Side-chain preferences of a nanobody directed against a bacterial DUF488 family protein

The target, a bacterial protein of the DUF488 family, has the sequence: MNIQIKRIYTAPSPSDGTRILVDRLWPRGLKKEDAKIDFWAKDVTPSNELRKWYHEDMEHRWDEFQRRYQNELNEHHEQLEQLRGMMEDKKVTLLTAAKNELRNHVIILKQLLEK

The starting binder, a nanobody (VHH), has the sequence: QVQLQESGGGLVQPGGSLRLSCAASGFTFSSYLMYWVRQAPEKGLEWVSTILYDASNKYYKDSVKGRFTVSRDNAKNTLYLQMNSLKPEDAAQYYCATDVDTDGGQERYRGQGTQVTVSS

This is the structural model for those sequences.
Amino acid sequence: MNIQIKRIYTAPSPSDGTRILVDRLWPRGLKKEDAKIDFWAKDVTPSNELRKWYHEDMEHRWDEFQRRYQNELNEHHEQLEQLRGMMEDKKVTLLTAAKNELRNHVIILKQLLEK
Amino acid sequence: QVQLQESGGGLVQPGGSLRLSCAASGFTFSSYLMYWVRQAPEKGLEWVSTILYDASNKYYKDSVKGRFTVSRDNAKNTLYLQMNSLKPEDAAQYYCATDVDTDGGQERYRGQGTQVTVSS
């Protein structure tokens, strides 16, 4: 699989391939016409409750966040299968507004999609 | 209001072919990707194929690659699935689907489905 992760605020590049937004909320300050996304995969994003809980103590909640997010993803097999299918043959870029590039939900999602 | 209606299902022998159609209305069809999902009895929904809005990018579940072809006619607001070399494991209720943008969100639509039965 050829999966790239970028912040949605980074300018689109022709090398991005299929551009998929994986945030539950639309990015602030960005018009949909400027975002150049091909798919908004909202079902595979963390619930609002999980996101808020994690943000209360990100330093100590990363391991449990990963476990809880993986459990939520188990209920969205259809969209996970769709994402895997879109990634098998072509470059895909997963887009997020998340600032922490090493610890965010897209890292977990990418690992799950690559299994 | 968004409406999707599938047609073209039926009974076919193994190795046979069917062409499914999905008539779409109530949204700007040419602006949205479309996809097919299927559901066998007592199983969850299974993704089958996706086609982007301009029809140049098509994606398939591995088990149907080389046998199924997705296409769309944006002038007629119609999505198609050509299914060749059908196998018993392809038997399912087939649905076309899309996710339509709304203010601050996105809403999924699926049709009522069309039944594909494969038996000798």
């Amino acid at each position: 699989m050829n999966i790239q992760i970028k912040r949605i605020y980074t300018a689109p590049s022709p090398s991005d391939g299929t551009r998929i937004l994986v945030d539950r909320l639309w990015p602030r300050g960005l018009k949909k016409e400027d975002a150049k996304i091909d798919f908004w995969a909202k079902d595979v994003t963390p619930s609002n409750e999980l996101r808020k809980w994690y943000h209360e103590d990100m330093e100590h909640r990363w391991d449990e966040f990963q476990r809880r997010y993986q459990n939520e993803l188990n209920e969205h097999h259809e969209q996970l299968e769709q994402l895997r299918g879109m990634m098998e043959d072509k470059k895909v870029t997963l887009l997020t507004a998340a600032k922490n590039e090493l610890r965010n939900h897209v890292i977990i999602l990418k690992q799950l999609l690559e299994k | 209001q968004v409406q999707l209606q599938e047609s073209g299902g039926g009974l076919v022998q193994p190795g046979g072919s069917l062409r499914l159609s999905c008539a779409a209305s109530g949204f700007t069809f040419s602006s949205y990707l479309m996809y097919w999902v299927r559901q066998a009895p007592e199983k969850g929904l299974e993704w089958v194929s996706t086609i982007l809005y301009d029809a140049s990018n098509k994606y398939y579940k591995d088990s149907v690659k080389g046998r199924f072809t997705v296409s769309r006619d944006n002038a007629k607001n119609t999505l198609y699935l050509q299914m060749n070399s059908l196998k018993p494991e392809d038997a399912a209720q087939y649905y076309c689907a899309t996710d339509v943008d709304t203010d601050g969100g996105q809403e999924r639509y699926r049709g009522q489905g069309t039944q594909v039965t494969v038996s000798s």

Residues are numbered sequentially along each chain, without an antibody numbering scheme. One side of the target site is mostly loop, with the aromatic Trp26, Phe39 and Trp40 set among the charged Lys32, Asp38, Lys42 and Asp43. The other is a helical surface running from Glu78 to Glu88. The binder's CDR1 and CDR3 face mainly the first, while CDR2 and framework residues cover the second. All structures and binding effects here are computed rather than measured, and may be mistaken. Each candidate is built on, and compared with, the best design so far, termed the reference.

The Asp99Tyr change in CDR3 seems to help predicted binding, and this candidate becomes the reference. The aspartate only grazes target Phe39, whereas tyrosine lies against that ring and hydrogen-bonds to target Asp43 and Gln79. Binder Tyr35 and the backbone of Gly104 also gain hydrogen bonds, to target Glu78 and Lys42 respectively. The benefit may come from the added contacts or from removing a negative charge near Asp43.

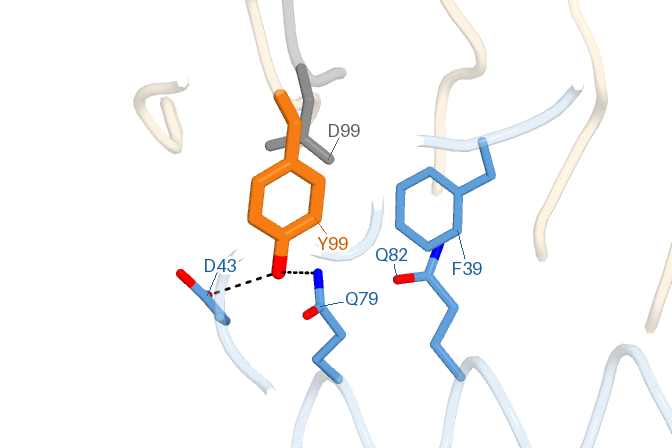
Asp99Tyr, with the old side chain in gray, the new one in orange, and target Phe39, Asp43, Gln79 and Gln82 in blue. Dashes in these pictures mark polar contacts in a single prediction; the discussion ignores those that don't recur across predictions.

The variant combining Leu33Asp in CDR1 with Gly105Asn in CDR3 is expected to bind less tightly than the reference. Leu33 rests on target Phe39, but aspartate makes only glancing contact there, and Asn105 merely brushes target Leu25. The binder shifts, losing hydrogen bonds to target Glu78 and Lys90. Trading a hydrophobic contact for a charge is a plausible cause, although the two changes cannot be separated.

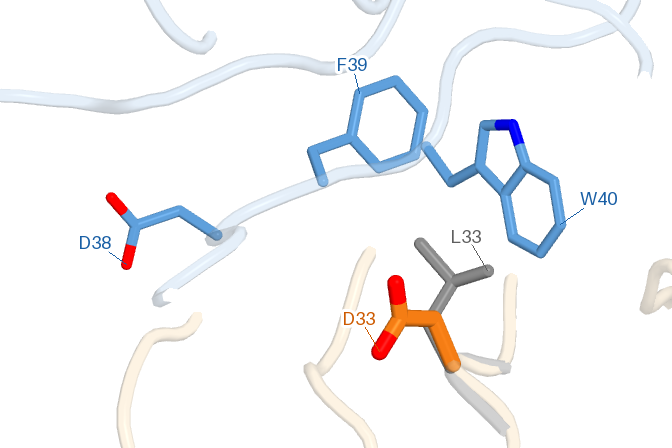
Leu33Asp near target Asp38, Phe39 and Trp40, with the old binder superimposed on the new pose.

For the binder in complex with the target, Asp101Tyr in CDR3 is predicted to be a strongly affinity-enhancing change, and it is carried forward. The aspartate forms a salt bridge with target Lys32 and touches Trp40. Tyrosine gives up the charge pairing but nestles among target Trp26, Lys32, Ile37 and Trp40. Burying a broad ring against these largely nonpolar surfaces is probably worth more than an exposed salt bridge.

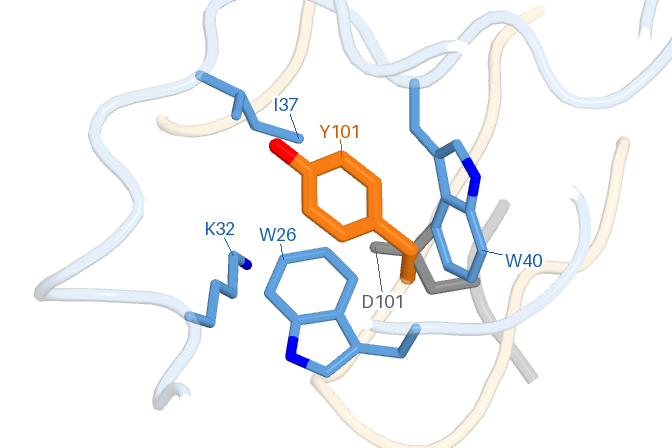
Asp101Tyr among target Trp26, Lys32, Ile37 and Trp40.

Variant Gln106Ile, modelled against the target, gives a large loss in affinity. This CDR3 glutamine hydrogen-bonds to the backbone of target Trp40 and lies along Trp40 and Lys42. With isoleucine, the binder cannot be placed reliably. The shorter, branched side chain may fit poorly, but no dependable contacts are available to confirm this.

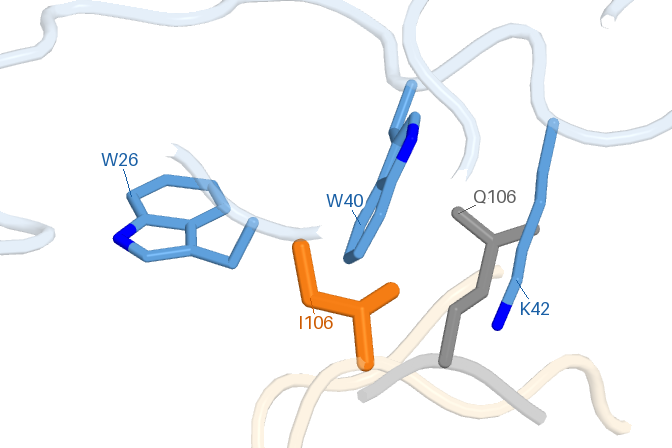
Gln106Ile beside target Trp26, Trp40 and Lys42.

Per the model, Tyr99Asn probably leaves affinity about the same, so the reference keeps its tyrosine. Asparagine still touches target Phe39 but lacks the hydrogen bonds to Asp43 and Gln79, while binder Arg108 gains a salt bridge to target Glu78. Those hydrogen bonds thus appear dispensable, and the earlier gain at this position may owe more to removing the aspartate's charge.

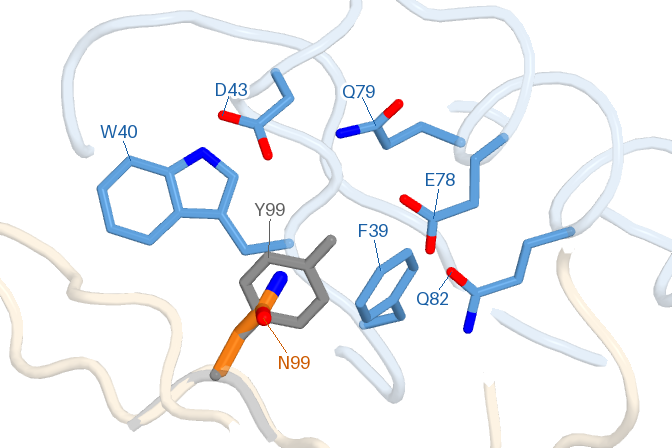
Tyr99Asn with nearby target residues, including Phe39, Asp43 and Gln79.

Following Asp103Leu in CDR3, the complex shows impaired predicted binding. The aspartate sits against target Trp26, whereas leucine finds no lasting partner. Proximity to a tryptophan is apparently not enough to favor a hydrophobic residue, perhaps because aspartate also helps to shape the binder's loop.

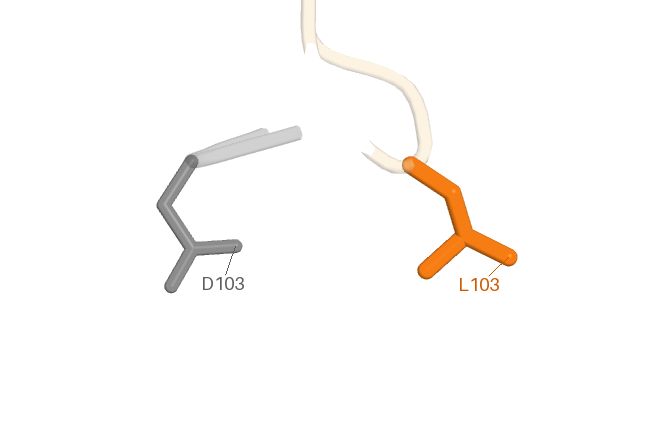
Asp103Leu, with the old binder superimposed on the new pose and no target residue near enough to draw.

The Tyr59Val change in CDR2 seems to do nothing to predicted binding and is not retained. Valine covers target Gly85 and Met86 as tyrosine does, and binder Asn57 comes to rest on target Lys90. A modest nonpolar side chain appears sufficient for this patch of helix.

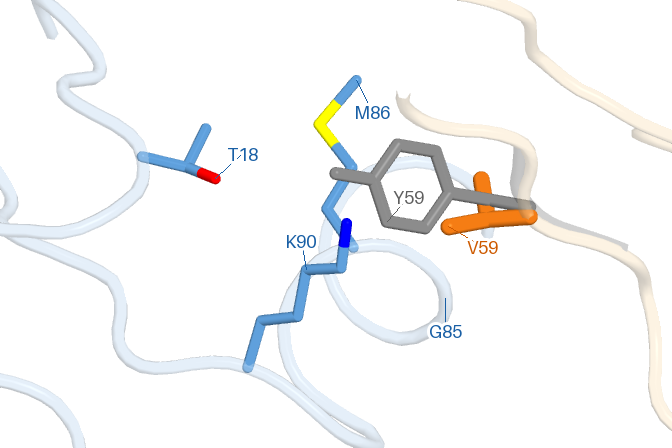
Tyr59Val opposite target Thr18, Gly85, Met86 and Lys90.

The CDR3 variant carrying Gly105Ala and Arg108Tyr should, by prediction, bind far less tightly than the reference. Gly105 only skims target Trp40, while Arg108 pairs with target Asp43, and the candidate has no well-defined binding orientation. Losing a positive charge beside an acidic surface could be responsible, as could restricting the backbone at the glycine.

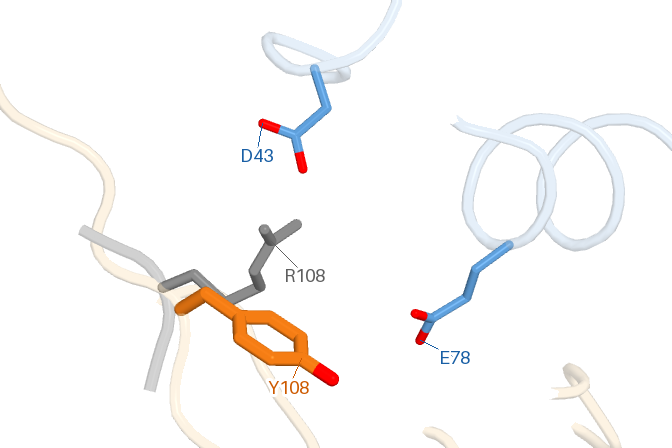
Arg108Tyr near target Asp43 and Glu78.

Taken together, Tyr35His in CDR1 and Tyr53Ala in CDR2 are computed to be affinity-enhancing, and both enter the reference. The tyrosines hydrogen-bond to target Glu78 and Asp38 respectively. His35 only lightly contacts target Glu78 and Gln82, and Ala53 has no persistent contact. Meanwhile, binder Arg108 moves its salt bridge from target Asp43 to Glu78. That rearrangement may contribute, but the contacts do not clearly explain the gain, and neither change can be credited alone.

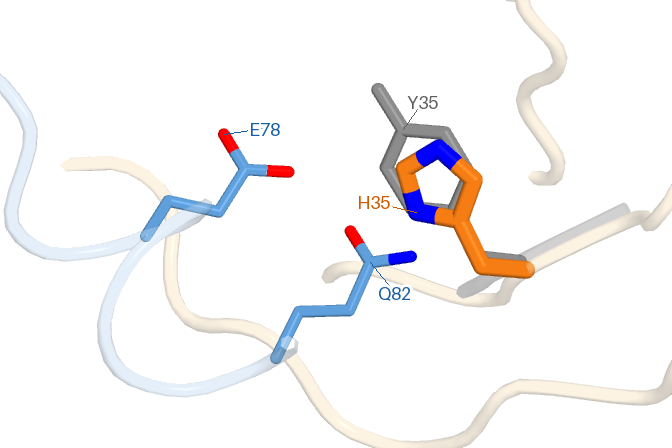
Tyr35His beside target Glu78 and Gln82.

Variant Tyr32His, assessed against the target, gives a large predicted loss in affinity. This CDR1 tyrosine both lies against and hydrogen-bonds to target Lys32, whereas histidine holds no stable contact. Binder Tyr101 also loses its backbone hydrogen bond to Lys32 and its contact with target Trp26 and Ile37, suggesting that Tyr32 helps to seat CDR3.

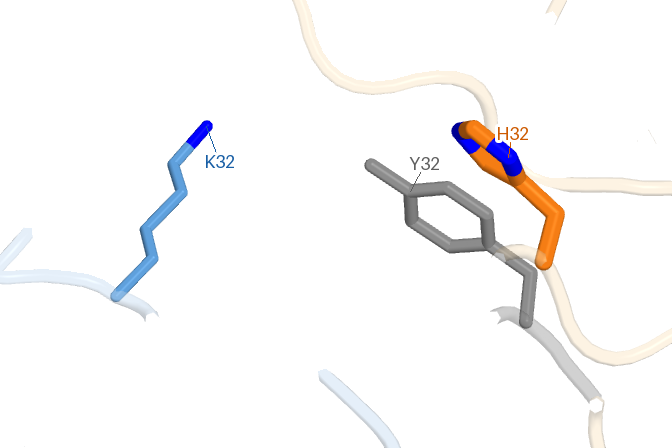
Tyr32His next to target Lys32.

According to the model, Tyr59Glu probably lowers affinity sharply. In the current reference, the tyrosine covers target Gly85 and Met86 and hydrogen-bonds to Thr18; with glutamate, no trustworthy complex emerges. Since valine is tolerated here, the likely problem is a charge on a nonpolar patch, more than the absence of a ring.

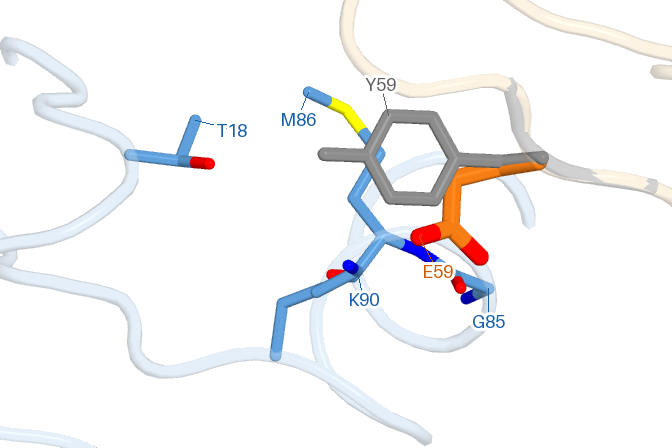
Tyr59Glu, overlaid on the earlier design's pose, with target Thr18, Gly85, Met86 and Lys90.

Following Thr102Ile and Gly105Leu in CDR3, the modelled complex shows severely impaired binding. The original residues lie at the fringe of the target's Trp26 and Trp40 patch, and neither replacement engages it steadily. Binder Tyr32 and Tyr101 lose their hydrogen bonds to target Lys32, and Tyr101 leaves Trp26. Added bulk at either position may distort the loop.

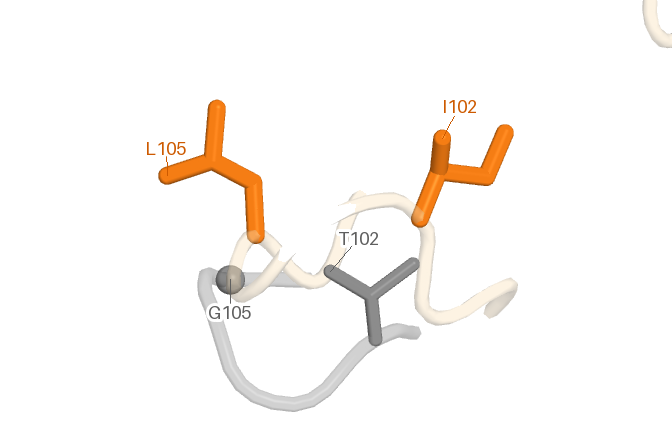
Thr102Ile and Gly105Leu, with the old binder superimposed on the new pose and no target residue within drawing range.

The Asp103Val change seems to hurt predicted binding badly. Like leucine, valine fails to keep the contact with target Trp26, and here binder Tyr101 also parts from target Ile37 and loses its backbone hydrogen bond to Lys32. Both results fit a structural role for the aspartate, with valine's branching close to the backbone perhaps adding strain.

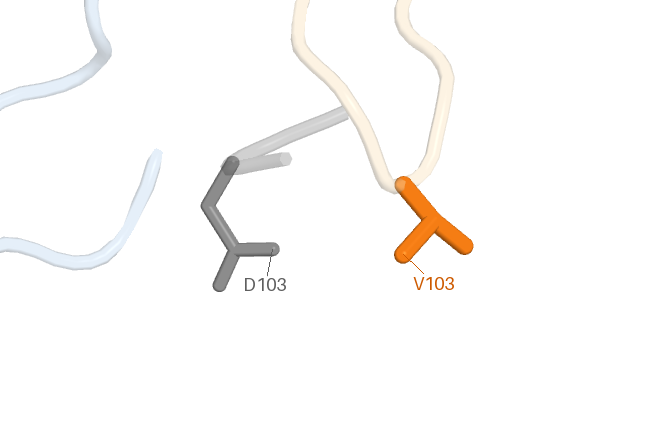
Asp103Val, with the old binder overlaid on the new pose and no target residue close enough to show.

The Tyr101Ile variant is expected to bind much less tightly than the reference. Isoleucine still meets target Lys32 and Trp40, but misses Trp26 and Ile37 and lacks the backbone hydrogen bond to Lys32. Binder Asp103 also loses touch with Trp26. With both aspartate and isoleucine faring poorly, this position seems to need the reach and flat face of a ring as well as nonpolar character.

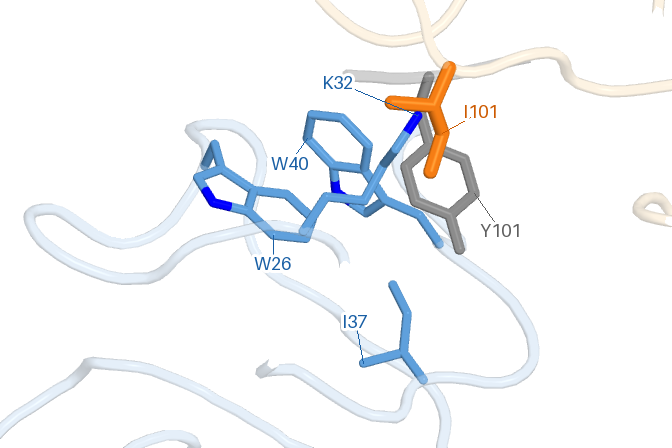
Tyr101Ile among target Trp26, Lys32, Ile37 and Trp40.

In the computed complex, Gln106Tyr is a strongly affinity-reducing change. Tyrosine preserves the glutamine's hydrogen bond to the target Trp40 backbone and its contact with Trp40 and Lys42, so the local interactions do not explain the result. Binder Tyr101, however, loses its contact with target Trp26 and Ile37 and its hydrogen bond to Lys32. The larger residue may therefore act by displacing another part of CDR3.

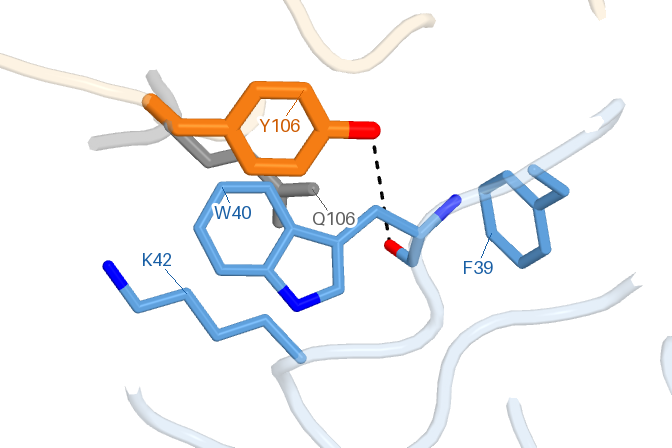
Gln106Tyr beside target Phe39, Trp40 and Lys42.

Variant Tyr32Asp, modelled with the target, gives a large loss in affinity. Although aspartate could in principle pair with target Lys32, it makes no lasting contact in place of the tyrosine's. Binder Tyr101 is loosened just as with histidine at position 32, so tyrosine's length and packing seem to matter more than complementary charge.

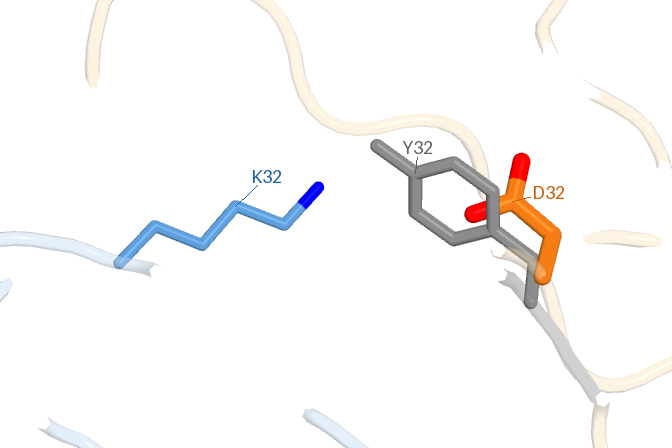
Tyr32Asp next to target Lys32.

The best design overall carries Tyr35His, Tyr53Ala, Asp99Tyr and Asp101Tyr. Its interface is confidently modelled, and its predicted binding is far better than that of the starting nanobody. Its sequence is: QVQLQESGGGLVQPGGSLRLSCAASGFTFSSYLMHWVRQAPEKGLEWVSTILADASNKYYKDSVKGRFTVSRDNAKNTLYLQMNSLKPEDAAQYYCATYVYTDGGQERYRGQGTQVTVSS

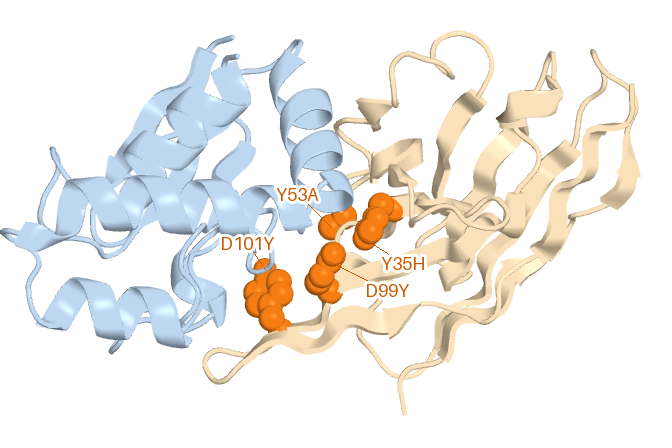
The whole final complex, with the target in pale blue, the binder in pale orange and the side chains that differ from the start as orange spheres.

The predictions favor, above all, a binder that holds the target's Trp26, Lys32, Ile37 and Trp40 cluster. Binder Tyr101 fills this patch, Tyr32 secures the lysine, Gln106 reaches the Trp40 backbone, and Asp103 appears to support the loop. Binder position 99 accepts neutral tyrosine or asparagine, and position 59 accepts tyrosine or valine against the helix. On the weaker evidence of paired changes, the predictions also favor binder Leu33, Thr102, Gly105 and Arg108, and His35 together with Ala53. Framework Val37 and Trp47 lie on the target helix but remain untested.

The predictions disfavor acidic residues at binder positions 32, 59, 99 and 101, aliphatic residues at 103, and smaller substitutes for Tyr32 or Tyr101. Neither isoleucine nor tyrosine suits position 106. Changes in and around CDR3 seem especially costly when they unseat Tyr101, even if the altered residue keeps its own contacts.